# Fitting a minibinder to a RelE/ParE family protein

Let's begin with the surface our binder covers: an exposed strand and two neighboring helices on a RelE/ParE family plasmid stabilization protein from Bacillota. The strand presents an edge of bare backbone, while the helices display hydrophobic side chains bordered by polar ones.

Here is the target: MISYEIIITPRAAADFTELHDYIAGVLCSPETAFAYINALQTELNTLSQMPERIRPIESEPWHSKSIRRILIKNFYAYYLISKDDCCVYVVSIIYSKRDQLKQLETIKSTLPK

And here is our starting design, a three-helix binder of 72 residues: SRRELREMLAELEAAFARFKRKYAGRPGVVSQADDLQRGTRRRFAEARRRGRSRGALDMGALLLYLLNLLAQ

Predicted structure:
Amino acid sequence: MISYEIIITPRAAADFTELHDYIAGVLCSPETAFAYINALQTELNTLSQMPERIRPIESEPWHSKSIRRILIKNFYAYYLISKDDCCVYVVSIIYSKRDQLKQLETIKSTLPK
Amino acid sequence: SRRELREMLAELEAAFARFKRKYAGRPGVVSQADDLQRGTRRRFAEARRRGRSRGALDMGALLLYLLNLLAQ
Repeated sequence: MISYEIIITPRAAADFTELHDYIAGVLCSPETAFAYINALQTELNTLSQMPERIRPIESEPWHSKSIRRILIKNFYAYYLISKDDCCVYVVSIIYSKRDQLKQLETIKSTLPK
Repeated sequence: SRRELREMLAELEAAFARFKRKYAGRPGVVSQADDLQRGTRRRFAEARRRGRSRGALDMGALLLYLLNLLAQ
């Protein structure tokens, strides 16, 4: 079975830090913080195995680009699979209550065709 | 690289130490941090064995960010 390396792109890392106020609120309780950190690590690491099990999102142009997403607590992690590299690229992280399609437009030009 | 993995893990170990000092009066929380720390060590050891460091470094950086928020 192929094991994929999970790469966090610079844009996705920036997205994560931009959630600072939300993350700080979640982390004010140490019990909640541990659950959040553990869920983040566990869920992102699941993408190392069979990341294609999740179908591409349905809206265009993202569907044709084979963009997939996984829900982690209160945010979606959007990702691409590169079978040639054996890598999963996390390309954006978007708070689930935001307009997902509007936010995705900001990264459209950074995605491969 | 193996050097980058050692350096990131050292930063993570320091961050875990700061977290456990802040919550020293709460053994259950410290135990949860110990479990996460052990998992982190396993993932970095696997990355060294496989010779592929980029993924472990990226995930380590996110974890370091979160641990540093907890230390504030």

The structures and binding changes we discuss all come from computer prediction, with nothing measured at the bench. Each round makes a swap in the running best, initially this starting design, and is judged against it.

## The strand and its surroundings

Round 1 is L62I, in the binder's third helix, where leucine rests against target I8 and F16. Computed binding holds level, so we keep leucine. Isoleucine touches the same pair and adds target A13, while binder Y65 loses a hydrogen bond to target H20. The small gains and losses may simply cancel.

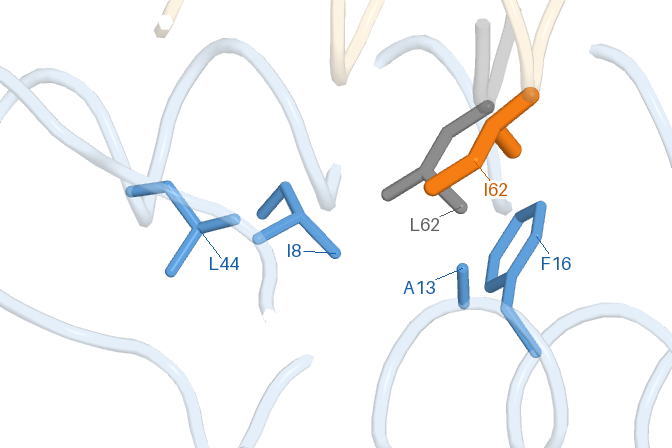
L62I beside target I8, A13, F16 and L44, with the old side chain gray, the new one orange and target residues blue. Each close-up shows one of several predicted models, with close polar atoms joined by dashes; the text counts only contacts that most of the models share.

Round 2, D58E, moves one turn back along that helix. The aspartate touches target I8 and hydrogen-bonds to its backbone. The two designs perform alike in silico, and aspartate stays. Glutamate preserves both interactions, which suggests there is room for its extra methylene group.

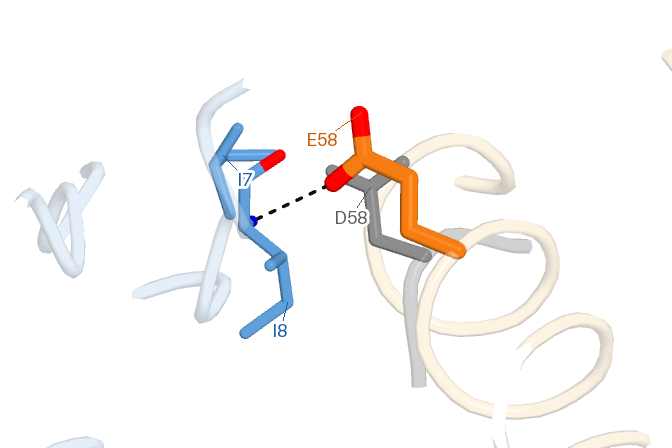
D58E with target I7 and I8.

Round 3 is R54P, at the start of the third helix. Here arginine lies against target I7, and its backbone hydrogen-bonds to target E5. We get a large predicted loss and keep arginine. Proline touches target E5, but both original interactions disappear, probably loosening the helix from the strand.

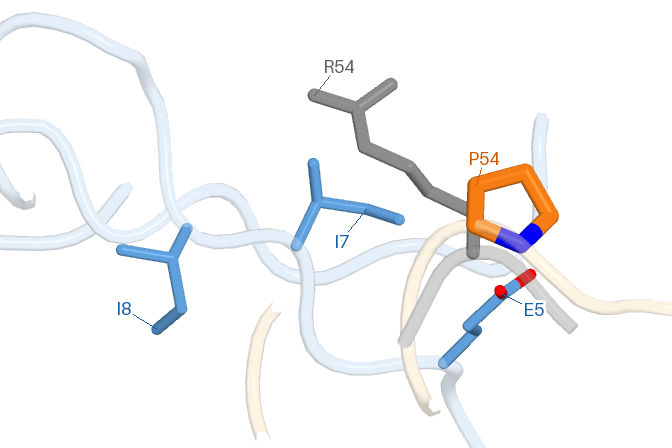
R54P near target E5, I7 and I8.

In round 4, Q32N shortens a glutamine in the binder's second helix that touches target F34. There is no appreciable predicted change, and the running best stands. Asparagine still reaches the ring, so either amide seems able to supply this contact.

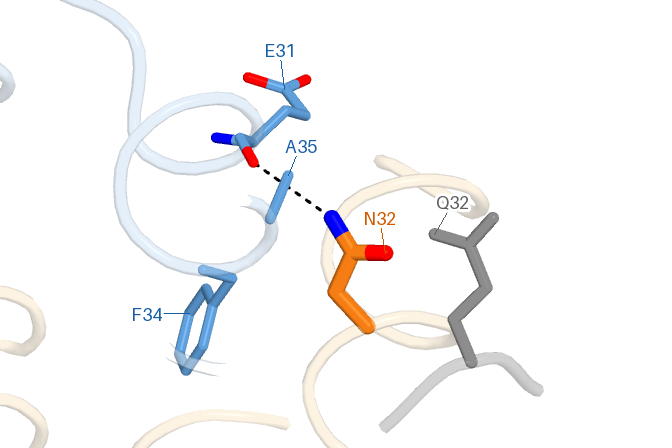
Q32N alongside target E31, F34 and A35.

Round 5, D58I, puts a branched hydrocarbon in place of the aspartate bonded to the backbone of target I8. Computed binding goes down sharply, and we discard the swap. The variant cannot be placed reliably on the target, so we have no new contacts to read. One plausible cause is that isoleucine's side chain cannot hydrogen-bond.

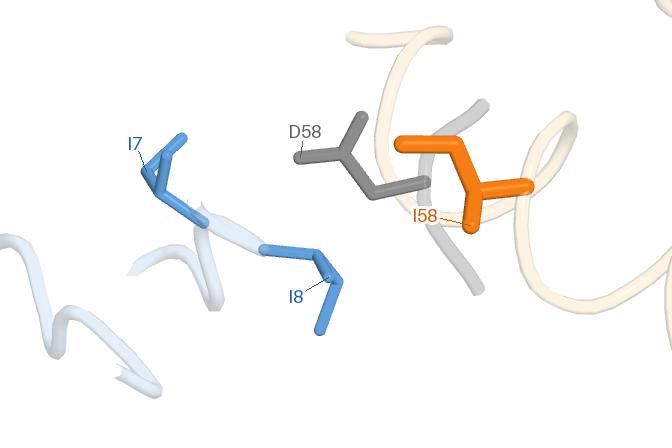
D58I shown with target I7 and I8.

Round 6 tries R50P, near the end of the binder's second helix, where arginine only grazes target S3. This variant underperforms badly in silico and is dropped. Its position on the target is uncertain, and so faint an original contact hardly explains the result. Proline, which restricts the backbone and lacks an amide hydrogen, may distort the helix and the loop after it.

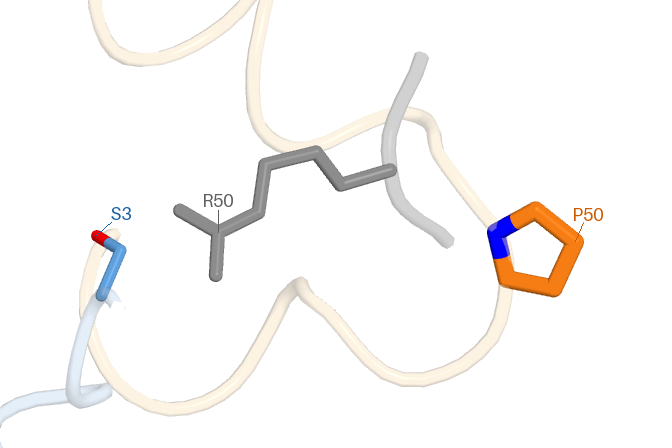
R50P near target S3, with the variant laid onto the earlier design's pose.

## Along the binder's third helix

Round 7 is L66V, trimming a leucine that sits against target F16 and I37. The result is a predicted gain, and this becomes the running best. Valine touches target H20; meanwhile binder L62 reaches target A13, and binder Y65 gains a hydrogen bond to target D21. Some hydrophobic contacts are lost elsewhere, but the smaller side chain may let the helix settle more favorably.

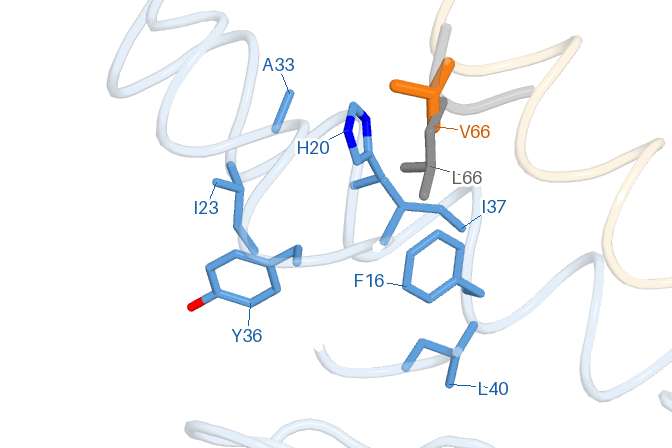
L66V among target F16, H20, I23, A33, Y36, I37 and L40.

With R54I, round 8 revisits the arginine that touches target I7 and bonds through its backbone to target E5. The variant is far inferior by the score, so arginine remains. Isoleucine merely brushes target E5. Notice that it has an ordinary backbone amide, yet loses the hydrogen bond just as proline does. Arginine's side chain may therefore help hold the backbone in position.

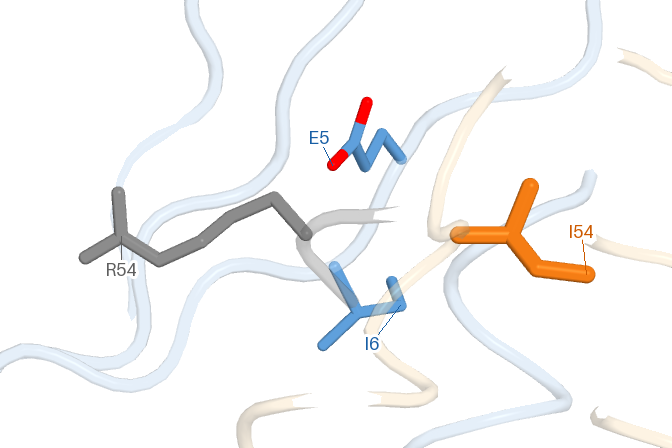
R54I near target E5 and I6, with the old binder laid onto the new pose.

Round 9, D58P, again replaces the aspartate that bonds to the backbone of target I8. The predicted loss is large, and we leave the swap behind. Proline touches target I8, A13 and F16 without making that bond. Binder R54 and G55 also lose their backbone bonds to target E5, and binder R52 loses its bond to target D85. The added hydrophobic contact apparently cannot replace this network.

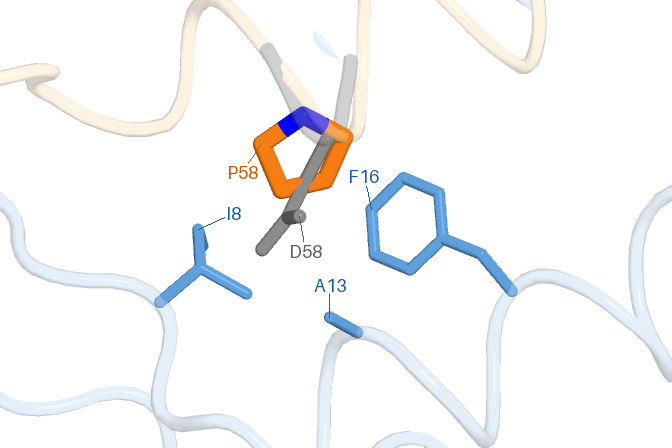
D58P with target I8, A13 and F16, the old binder laid onto the new pose.

Round 10 takes us toward the helix's far end with L69R. In the running best, this leucine leans on target H20. Computed binding goes up, and we carry the swap forward alongside L66V. Arginine forms a salt bridge with target D21, and binder Y65 picks up contact with target H20. A long, positive side chain probably suits this acidic rim.

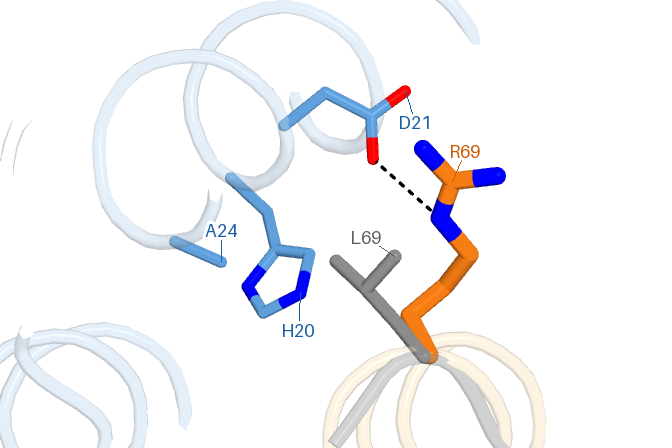
L69R beside target H20, D21 and A24.

## Across the target's helices and strand edge

Round 11 is L36Y, in the binder's second helix, where leucine meets target F34 and N38. By the score it is a tie, so leucine stays. Tyrosine keeps those neighbors, adds target I37 and Q41, and hydrogen-bonds to the backbone of that isoleucine. The contacts alone don't explain why this brings no benefit.

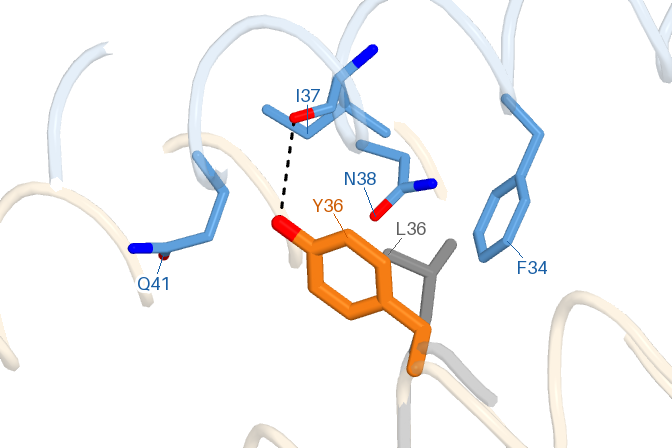
L36Y among target F34, I37, N38 and Q41.

In round 12, D58Y substitutes an aromatic ring for the aspartate bonded to target I8. It underperforms the running best in silico and is set aside. Tyrosine lies against target I7, the hydrogen bond is gone, and binder L62 loses touch with target I8. Tyrosine does have a hydroxyl, but the ring probably holds it too far out to serve.

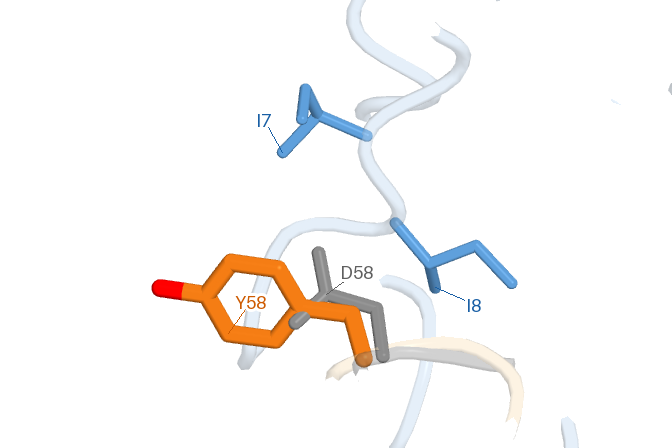
D58Y next to target I7 and I8.

Round 13, D58S, puts a small, uncharged side chain in place of that same partner of target I8. Computed binding is essentially unchanged, and we continue with aspartate. Serine retains both the contact and the hydrogen bond to the target backbone. Taken with glutamate, this suggests that a well-placed polar group matters more here than negative charge.

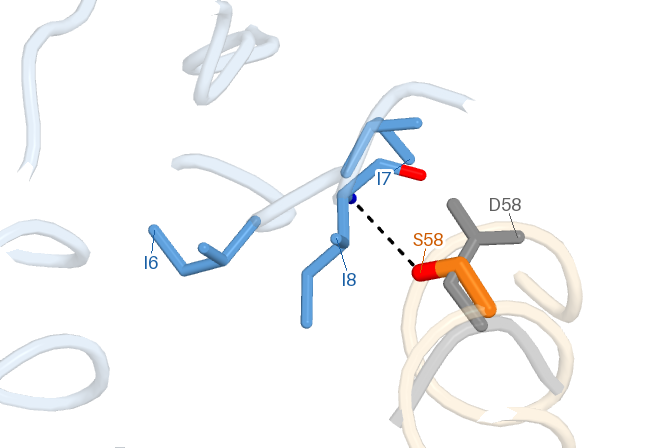
D58S with target I6, I7 and I8.

Round 14 is R69M, exchanging the arginine that pairs with target D21 for a flexible, neutral residue. The variant draws level in silico, so arginine is retained. Methionine only skims target H20 and D21, while binder L36 gains contact with target Q41. This tempers our earlier reading: the salt bridge can go at no evident cost, so arginine's advantage may partly come from removing leucine.

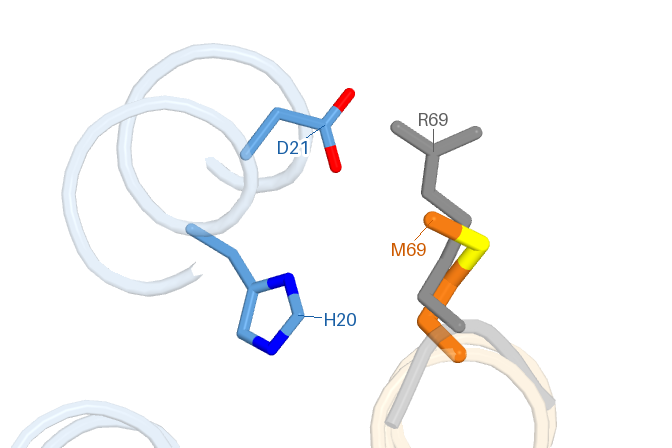
R69M near target H20 and D21.

Round 15 tries D58W, putting tryptophan where aspartate bonds to the backbone of target I8. Computed binding goes down steeply, and the running best is unchanged. Tryptophan rests on target I7 and P10 without that bond, and binder R52 loses its bond to target D85. As with tyrosine, the bulky ring seems unable to supply the polar link to the strand.

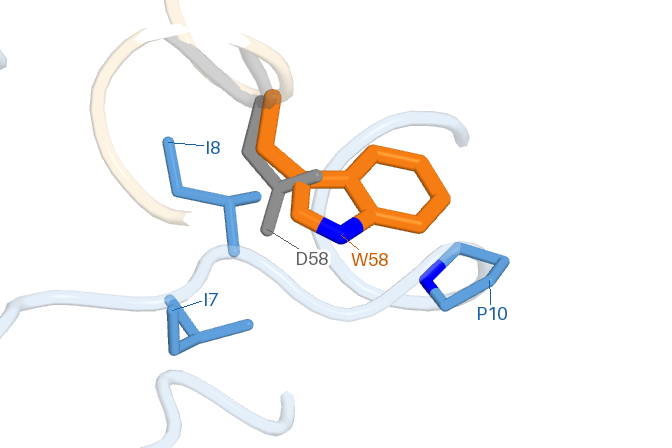
D58W alongside target I7, I8 and P10.

Round 16, F19V, is in the binder's first helix, where phenylalanine touches target F34. The variant outperforms the running best in silico and takes its place. Valine still touches that ring. Binder V29 now meets target P30 and F34, and binder Q32 hydrogen-bonds to the backbone of target E31, although binder M59 loses contact with target I8 and L40. Removing bulk may let the second helix draw closer.

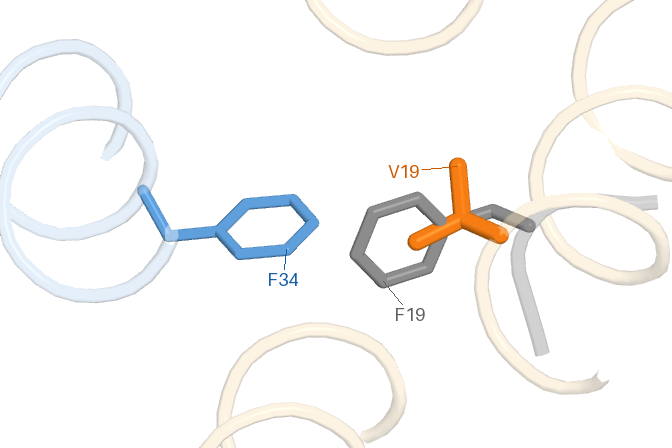
F19V beside target F34.

## The interface as a whole

Our best design overall is F19V + L66V + L69R. It shows a large predicted gain over the start, and its interface is modelled with confidence.

Here is its sequence: SRRELREMLAELEAAFARVKRKYAGRPGVVSQADDLQRGTRRRFAEARRRGRSRGALDMGALLLYVLNRLAQ

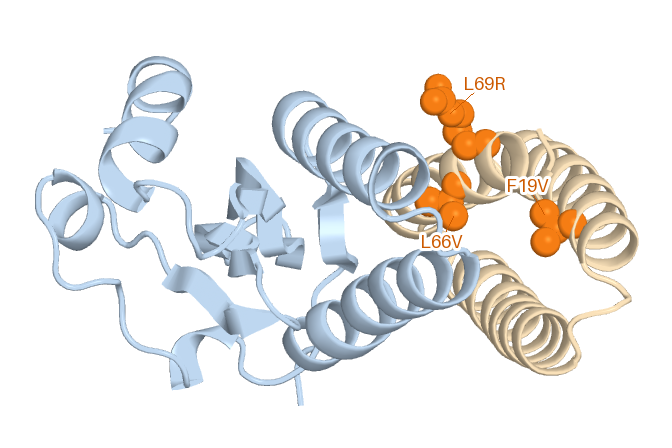
The final complex, with the target pale blue, the binder pale orange and the side chains that differ from the start as orange spheres.

So what does this target want from a binder? Along the strand, the predictions favor an intact set of hydrogen bonds. Binder R54 and G55 hold target E5 through their backbones, while binder R52 forms a salt bridge with it and bonds to the backbones of target D85 and C86. Binder position 58 needs a polar side chain that can bond to the backbone of target I8, and aspartate, glutamate and serine all serve.

Over the target's helices, the predictions favor hydrophobic side chains of modest size. Binder L62 covers target I8, A13 and F16, and isoleucine does about as well. Binder V19, V29, L36 and L70 gather around target F34, and binder V66 meets target H20 and I37. Valine is preferred to the larger starting residues at binder positions 19 and 66. At the rim, binder Y65 and R69 engage target D21, though methionine matches arginine there.

Finally, the predictions argue against isoleucine, proline, tyrosine or tryptophan at binder position 58, against trading binder R54 for proline or isoleucine, and against proline at binder position 50. They favor keeping the bonds to the strand in place while adjusting the fit around them.